# An antibody Fv against a DUF2508 family protein

The starting design is an antibody Fv that rests its three heavy-chain CDR loops on a helical surface of the target, a DUF2508 family protein from unclassified Lachnospiraceae. Every structure and every change in binding described here is computed, not measured.

Target sequence: MIFSSRGKKEQALPCFQNDVRAELTELKQRMNEAYARLDYTTDPMLIDSCIYEINATSLRYEYLLGQLKKL

Starting design: VH: EVQLVESGGALVQPGRSLRLSCAASGFLLEFRSMHWVRQAPGKGLEWVSGIDAGGTYTGYADSVKGRFTISRDNAKNSLYLQVNSLRAEDTALYYCVKATPKIVSPGSYFDLIDYWGQGTLVTVSS VL: DIVMTQFPLSLPVTPGEPASISCRSSQSLLYSYKGTLLDWYLQKPGQSPQLLIYLVSNRFSGVPDRFSGSGSGTDFTLKISRVEAEDVGVYYCMQSLTDPTFGQGTRLEIK

Structure prediction before any mutation:
């Protein structure tokens, strides 16, 4: 009953995992876009902005990926 | 935490081929410049090959050009080095390494090699 | 290729005393304006290399402040203000102005 095959599928893990997976997808898209901008950007401030965004987004991605592995 | 795990090293005869693999975890390999660096037994470090984050640019040391091919599989979060026509001087521990872009001065950046795997041993012996 | 030359190749040190390792490049490592692409790595016995210092003088995360880097152009120095037993290993300088090249290494030992 509590531990039937259907019971394990219905644990709250799917809701949390779905939110994190959606954010991971968004972060991956942000990194793709930042690298694309870096390829054509010539302004020094905008280049630095791209590098900061890539690094910040990568750290958040790494953090969230670590959270999923704990589940 | 960043982890890089190399595999595929073996004892082989000259002229043979191997495929070295590096399984990355804790980051997306496709968004980092990646390299192979080797160390012959009792010797120093030698850069072998690199691939940029977009995969557009690859580089090779002169000693391996035409024999080695770097590649990656983003779906497997893995880096590869195909090593062909192996010679005795290719005997080494092969490290997978990760780089992170760092600002040097306004508008200028470089890729800092910041994390190394444990290496996979290739021995080429007749 | 840019040749990196380290000296000394072997450096025995008494614990608690300072140590100094030199690295010389065959050409200037200045990249743009004031950026100089010279990094230092430590390979402890039985381990992979680990990053110590980047861009001549910046300590990487977790590196003790007894490590410091200096230099410009073609001449660079890594200093350890007070050597500890855990500092044993081989120290490498590396340039990344072009395809990376490493110095031959300096083996630091406790005598």
């Amino acid at each position: 009953m509590i531990f039937s095959s259907r019971g394990k599928k219905e644990q709250a893990l799917p809701c949390f995992q779905n939110d994190v997976r959606a954010e991971l997808t968004e972060l991956k898209q942000r990194m793709n876009e930042a690298y694309a901008r870096l390829d054509y950007t010539t302004d020094p401030m905008l280049i630095d902005s791209c590098i900061y965004e890539i690094n910040a987004t990568s750290l958040r991605y790494e953090y969230l990926l670590g959270q999923l592995k704990k589940l | 935490e960043v982890q890089l795990v190399e595999s595929g090293g073996a004892l082989v005869q000259p002229g043979r081929s191997l495929r070295l693999s590096c399984a990355a975890s804790g980051f997306l390999l496709e968004f980092r410049s990646m390299h192979w660096v080797r160390q012959a037994p009792g010797k120093g470090l030698e850069w072998v090959s690199g691939i940029d984050a977009g995969g557009t640019y690859t580089g090779y040391a002169d000693s391996v050009k035409g024999r080695f091919t770097i590649s990656r599989d983003n779906a497997k979060n893995s880096l590869y080095l195909q090593v062909n026509s192996l010679r005795a001087e290719d005997t080494a521990l092969y490290y997978c390494v990760k780089a992170t872009p760092k600002i040097v001065s306004p508008g200028s950046y470089f890729d800092l090699i910041d994390y190394w795997g444990q290496g996979t041993l290739v021995t080429v012996s007749s | 290729d840019i040749v990196m030359t380290q000296f000394p190749l072997s450096l025995p040190v008494t614990p608690g005393e300072p140590a100094s390792i030199s690295c010389r490049s065959s050409q200037s490592l200045l990249y743009s304006y004031k950026g100089t692409l010279l990094d230092w790595y430590l390979q402890k016995p039985g381990q992979s290399p680990q990053l110590l210092i980047y861009l001549v003088s910046n300590r990487f995360s977790g590196v003790p402040d007894r490590f410091s880097g200096s230099g410009s152009g073609t001449d660079f120095t890594l200093k350890i203000s007070r050597v500890e037993a855990e500092d044993v290993g081989v120290y490498y300088c590396m340039q990344s102005l072009t395809d990376p090249t490493f110095g031959q290494g300096t083996r630091l030992e406790i005598k």

Residues are numbered sequentially along each chain, not by an antibody scheme. In CDR-H1, heavy Phe27 lies against target Glu62, and heavy Leu28 against target Lys28 and Tyr61. Heavy Glu30 forms a salt bridge with target Lys28, and heavy Arg32 hydrogen-bonds to target Ser58. Heavy Phe31 nestles among target Lys28, Met31, Asn32 and Tyr35, with a backbone hydrogen bond to that tyrosine, which heavy Ala53 of CDR-H2 also touches.

In CDR-H3, heavy Pro101, Ile103 and Tyr109 gather around target Ile51. Heavy Pro101 and Gly107 make backbone hydrogen bonds to target Asn55 and Asp48, respectively.

## The heavy loops along the target helices

Does heavy G54K leave binding intact? Yes, predicted binding is essentially untouched. Heavy Gly54 in CDR-H2 has no lasting contact with the target, and the lysine only grazes target Tyr35. The starting design remains the baseline, the best design so far, on which the next variant is built.

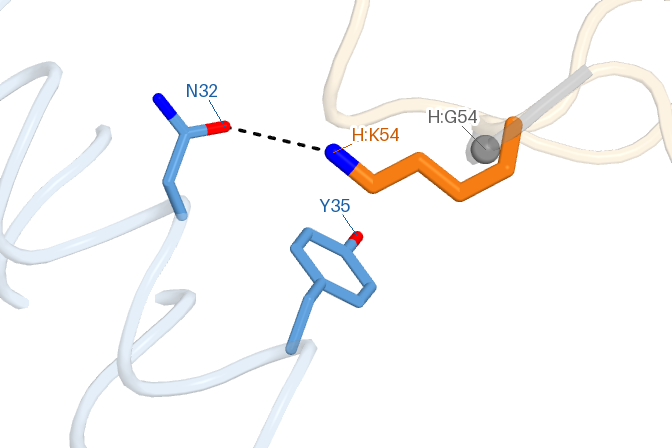
Heavy G54K near target Asn32 and Tyr35, with the old side chain gray, the new one orange and target residues blue. Throughout, dashed lines are the polar contacts of just the one model drawn; only those that persist from model to model count as bonds in the text.

What does heavy P101A + P106I do to binding? It is predicted to impair it. Heavy Pro101 rests on target Ile51 and bonds to Asn55, while heavy Pro106 skims target Pro44 and Asp48. The variant cannot be placed reliably, so its contacts are unknown. Removing two prolines may loosen CDR-H3, but neither substitution can be singled out.

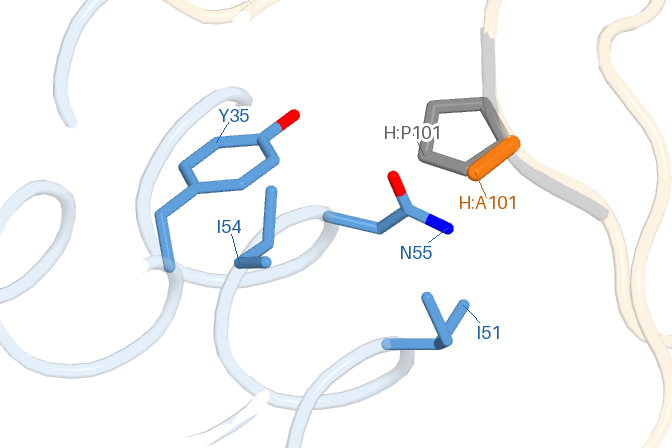
Heavy P101A beside target Tyr35, Ile51, Ile54 and Asn55.

Does heavy F31W + A53L + G107S disrupt association with the target? Yes, modelled association is severely disrupted. Heavy Phe31 and Ala53 both lean on target Tyr35, so enlarging them together may crowd it. Serine might also disturb the backbone shape that lets heavy Gly107 bond to target Asp48. With no dependable model of this complex, both ideas remain conjecture.

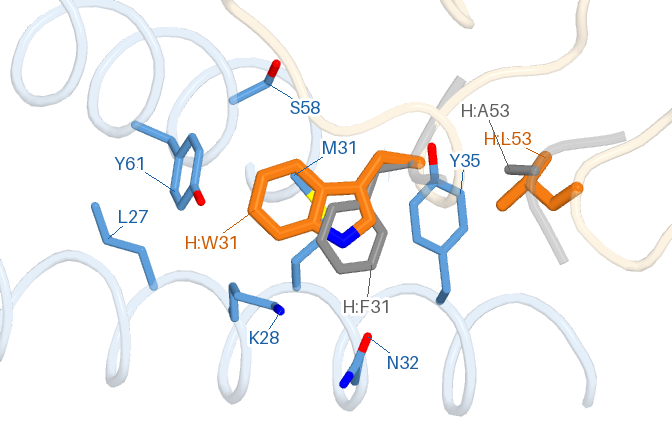
Heavy F31W + A53L among target residues including Lys28, Met31, Asn32 and Tyr35.

Does heavy G26Y + F27N + P106G give a stronger binder, a weaker binder or no change? A weaker binder is predicted. In the baseline, heavy Gly26 brushes target Glu62, Leu65 and Lys69, and heavy Phe27 covers that glutamate. Losing the phenyl ring, or changing loop flexibility at heavy positions 26 and 106, could be responsible, but the new arrangement is too uncertain to tell.

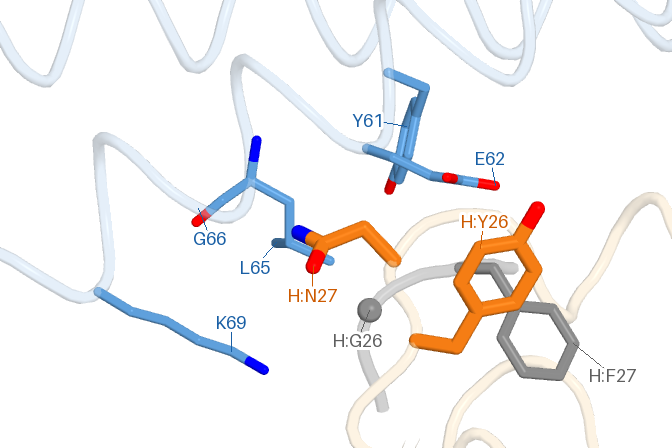
Heavy G26Y + F27N, laid onto the earlier design's pose, near target Tyr61, Glu62, Leu65 and Lys69.

Does binding survive heavy P101L? Yes, and it is predicted to improve. Leucine keeps the proline's contact with target Ile51 and its backbone hydrogen bond to Asn55, and also reaches target Tyr35 and Ile54. The longer nonpolar side chain probably covers hydrophobic surface that the compact ring leaves open. This variant becomes the baseline.

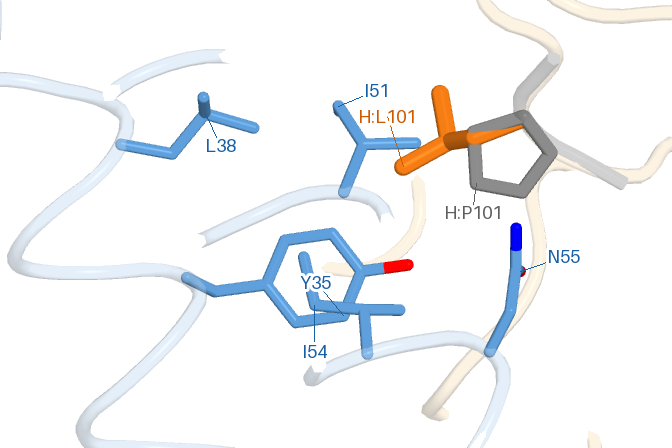
Heavy P101L with target Tyr35, Leu38, Ile51, Ile54 and Asn55.

How does heavy A53P + L101I + G107F affect binding? It greatly impairs predicted binding, and no trustworthy placement emerges. The substitutions alter heavy Ala53 on target Tyr35, the newly gained leucine, and heavy Gly107 at target Asp48. Isoleucine branches closer to the backbone than leucine, while proline and phenylalanine allow fewer backbone shapes than the residues they replace. Any of these could spoil the fit.

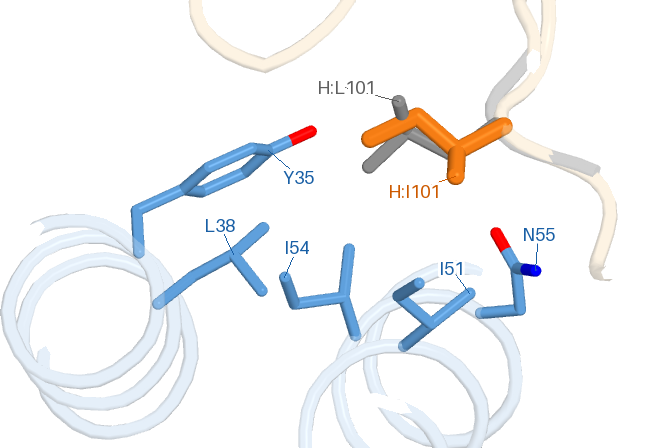
Heavy L101I with target Tyr35, Leu38, Ile51, Ile54 and Asn55.

Is association disrupted by heavy L28D + I103P? Yes, the prediction is a severe disruption. Heavy Leu28 lies against target Lys28 and Tyr61, and heavy Ile103 against target Asp48, Ile51 and Tyr52. The new contacts cannot be read with confidence, but the variant plausibly gives up nonpolar packing in two loops at once, and proline may distort CDR-H3.

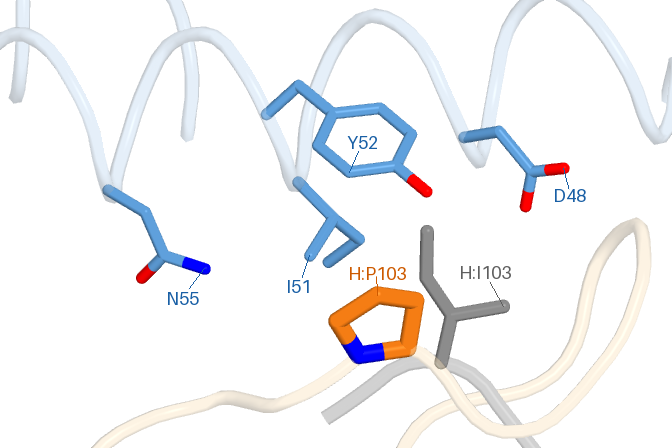
Heavy I103P beside target Asp48, Ile51, Tyr52 and Asn55.

## Around target Asp39, Pro44 and Ser58

Where does heavy S33A + G54K + T56E belong: stronger binder, weaker binder or no change? It is a stronger binder by prediction, and becomes the baseline. None of the three original residues holds a steady contact, nor do the new heavy Ala33 and Glu56, but heavy Lys54 forms a salt bridge with target Asp39. G54K alone, in the starting design, brings neither this bridge nor a gain. The lysine therefore seems to need its new surroundings, and the credit belongs to the group.

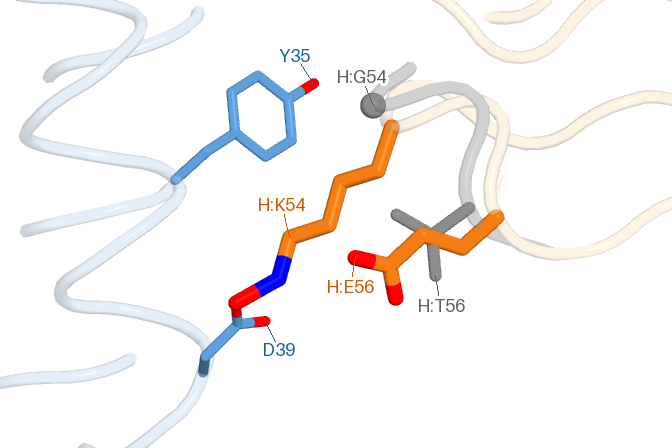
Heavy G54K + T56E near target Tyr35 and Asp39.

Does heavy K102R leave binding intact? Yes, computed binding hardly moves, and the baseline stays. Heavy Lys102 has no stable partner on the target. The arginine just reaches target Asn55, while heavy Arg32 loses a hydrogen bond it makes to that residue in the baseline, so one polar contact may simply displace another.

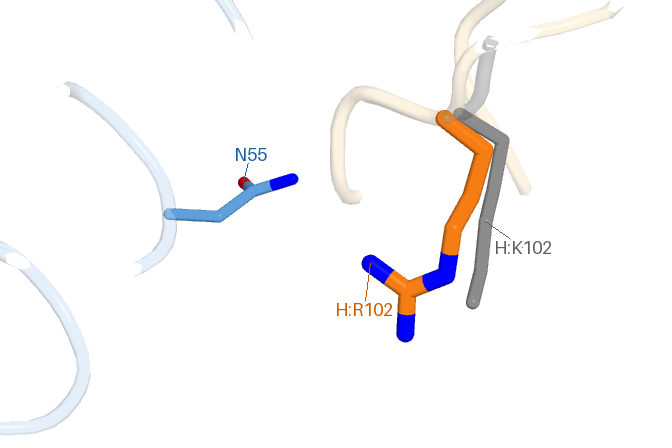
Heavy K102R beside target Asn55.

What does heavy R32Y + E56D + P106R do to binding? It leaves predicted binding about the same and is not kept. Heavy Arg106 settles against target Pro44 and Met45 and forms a salt bridge with Asp48, where proline makes only glancing contact. Heavy Tyr32, however, trades the arginine's hydrogen bonds to target Asn55 and Ser58 for faint contact with Tyr35 and Ser58. Heavy Asp56 stays free of the target, and heavy Phe31 shifts its packing from target Asn32 and Tyr35 to Ser58 and Tyr61. Gains and losses may cancel.

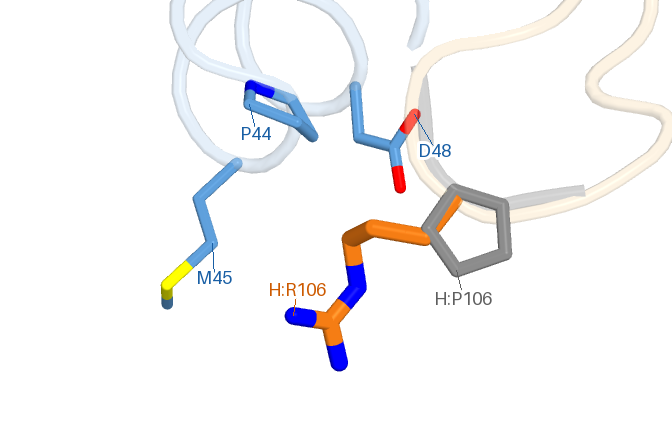
Heavy P106R with target Pro44, Met45 and Asp48.

Does heavy P106R alone disrupt association? No, modelled association is essentially unaffected. The arginine again lies on target Pro44 and Met45, this time without the salt bridge. It touches more of the target than proline does, to no evident benefit, so proline stays.

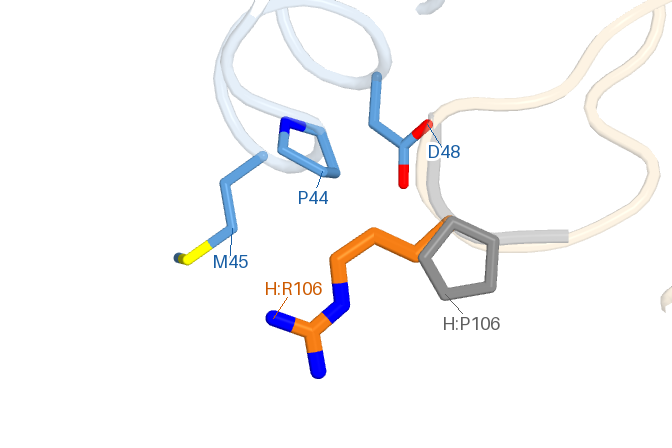
Heavy P106R beside target Pro44, Met45 and Asp48.

Is the heavy R32D variant a stronger binder, a weaker one or unchanged? Weaker, the prediction says. The short aspartate loses the hydrogen bonds to target Asn55 and Ser58 and finds no replacement. Heavy Ala53 also comes away from target Tyr35, and heavy Leu101 from target Ile54, suggesting that this position helps seat the neighbouring loops.

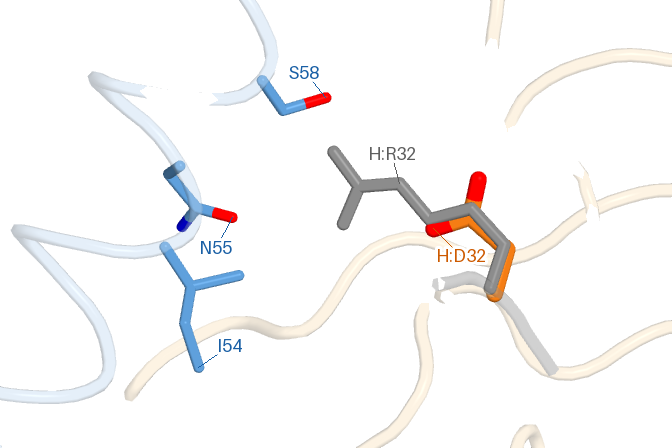
Heavy R32D near target Ile54, Asn55 and Ser58.

Does heavy R32F + T100H leave binding intact? Yes, and it improves predicted binding, making this the new baseline. Heavy Phe32 packs against target Ser58 in place of the arginine's hydrogen bonds, while heavy His100, like the threonine, only grazes target Asn55. Heavy Phe31 moves its packing from target Asn32 and Tyr35 to Ser58 and Tyr61. That shift also occurs without a gain in the variant carrying heavy Tyr32, so it is unlikely to be the whole explanation. The phenylalanine's closer fit may help, but its effect cannot be separated from the histidine's.

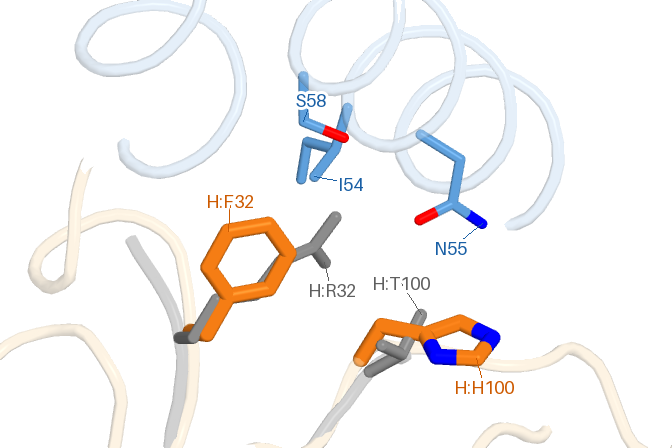
Heavy R32F + T100H near target Ile54, Asn55 and Ser58.

## The light loops, CDR-H1 and CDR-H3

What effect does heavy P106R + light Y33E have on binding? It leaves computed binding about where it is. Heavy Arg106 makes firmer contact with target Pro44 than proline does, and light position 33 holds no steady contact as either tyrosine or glutamate. Neither substitution is carried forward.

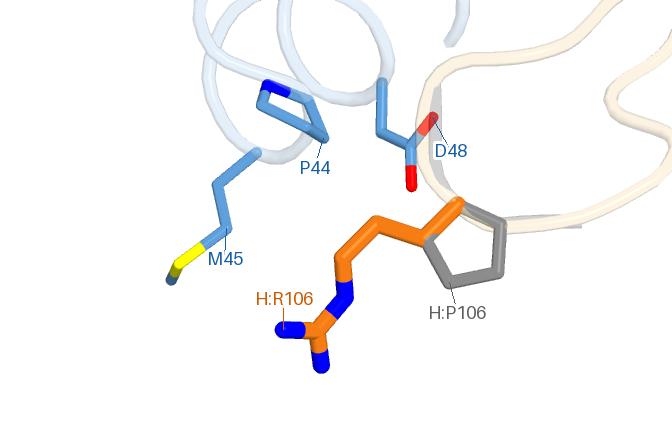
Heavy P106R near target Pro44, Met45 and Asp48.

Does light T98G disrupt association? No, association is expected to be largely unaffected. Neither threonine nor glycine at this CDR-L3 position engages the target, and the baseline stands.

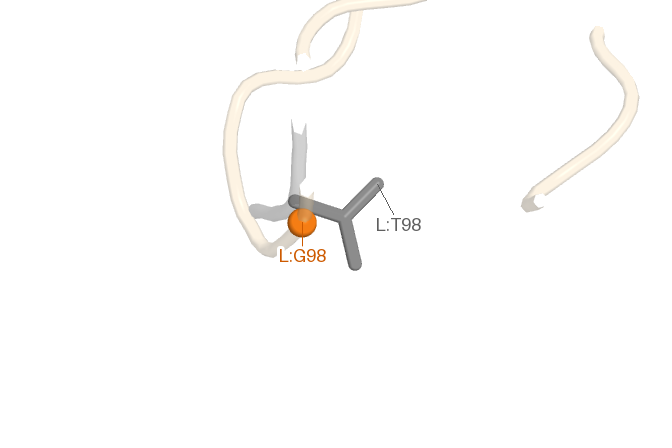
Light T98G, with no target residue close enough to be drawn.

On the present baseline, does heavy P106R alone make a stronger binder, a weaker binder or no change? No real change is predicted, and it is not adopted. Arginine again turns a passing touch on target Pro44 into packing. Perhaps the cost of ordering a long side chain, or of losing proline's rigidity, offsets that contact.

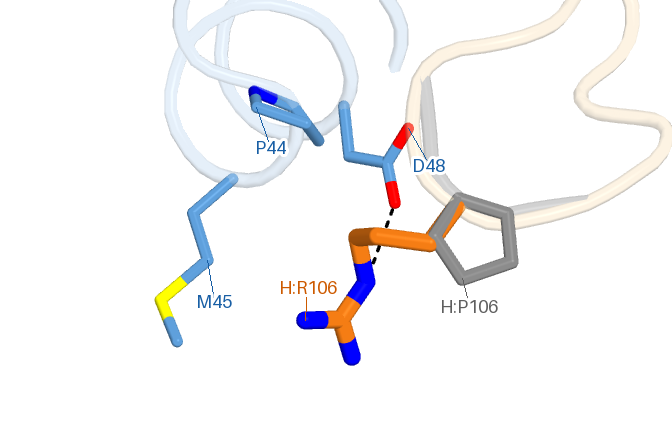
Heavy P106R alongside target Pro44, Met45 and Asp48.

Does binding survive heavy L28D + F32I + I103K intact? No, predicted binding is greatly impaired. Two salt bridges appear, from heavy Asp28 to target Lys28 and from heavy Lys103 to target Asp48, but these positions lose their packing on target Tyr61 and Ile51, respectively. Heavy Ile32 loses target Ser58, heavy Ala53 leaves target Tyr35, and heavy Phe31 slips back from target Ser58 and Tyr61 to Asn32 and Tyr35. Charged groups pay to shed water, and the new pairs apparently cannot make up for so much lost packing.

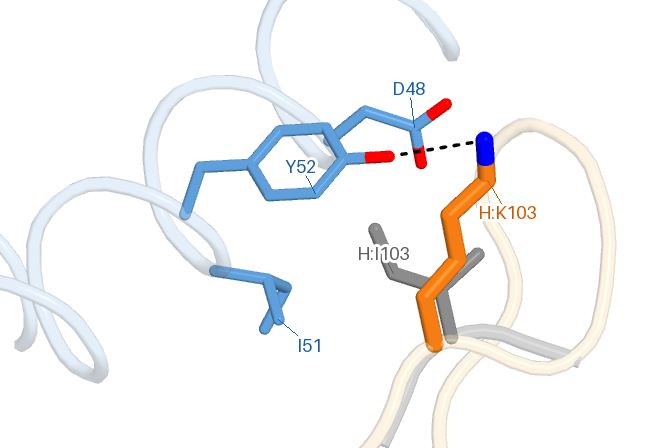
Heavy I103K with target Asp48, Ile51 and Tyr52.

What does light G35A do to binding? It is predicted to impair it, so glycine stays. Neither residue at this CDR-L1 position has a steady target contact, yet heavy Phe31 loses its packing against target Ser58. An indirect effect through loop shape is possible, but the contacts do not reveal the cause.

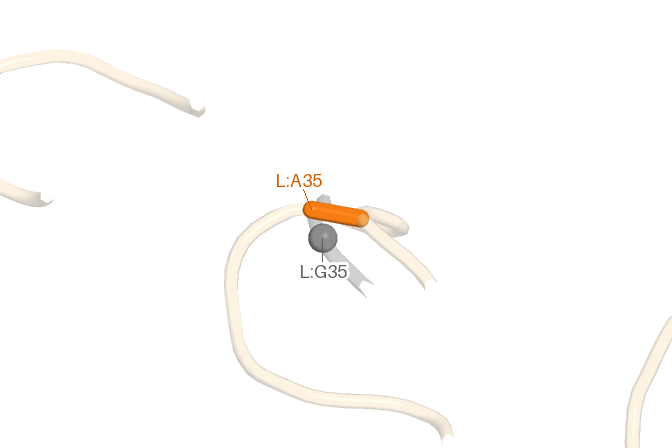
Light G35A, with no target residue near enough to be shown.

## The whole binding surface

The best design carries heavy R32F + S33A + G54K + T56E + T100H + P101L. It is predicted to bind far better than the starting design, and its interface is modelled with moderate confidence.

Final design: VH: EVQLVESGGALVQPGRSLRLSCAASGFLLEFFAMHWVRQAPGKGLEWVSGIDAKGEYTGYADSVKGRFTISRDNAKNSLYLQVNSLRAEDTALYYCVKAHLKIVSPGSYFDLIDYWGQGTLVTVSS VL: DIVMTQFPLSLPVTPGEPASISCRSSQSLLYSYKGTLLDWYLQKPGQSPQLLIYLVSNRFSGVPDRFSGSGSGTDFTLKISRVEAEDVGVYYCMQSLTDPTFGQGTRLEIK

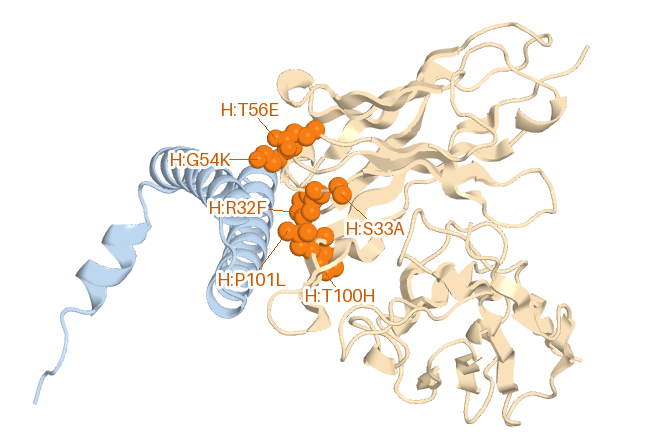
The whole final complex, with the target pale blue, the binder pale orange and side chains that differ from the start as orange spheres.

The predictions favor nonpolar heavy-chain packing around target Ile51, supplied by heavy Leu101, Ile103 and Tyr109 and flanked by backbone hydrogen bonds from heavy Leu101 and Gly107. Leucine at heavy 101 is the only gain traced to a single substitution. In CDR-H1, they favor heavy Leu28 and the aromatic pair Phe31 and Phe32 across target Lys28, Met31, Ser58 and Tyr61, with heavy Phe32 tested only alongside His100. Small heavy Ala53 sits against target Tyr35. Salt bridges from heavy Glu30 to target Lys28 and from heavy Lys54 to target Asp39 supplement the packing, although heavy Glu56 ends up near that same aspartate and may repel it.

The predictions disfavor aspartate at heavy 32 and alanine in place of light Gly35. Judging from combined substitutions, they also disfavor trading the hydrophobic residues at heavy 28 and 103 for charges or proline, and adding bulk at heavy 31, 53 and 107. Arginine at heavy 106 adds contact without predicted benefit. On this target, charge appears most useful where it leaves the hydrophobic packing in place.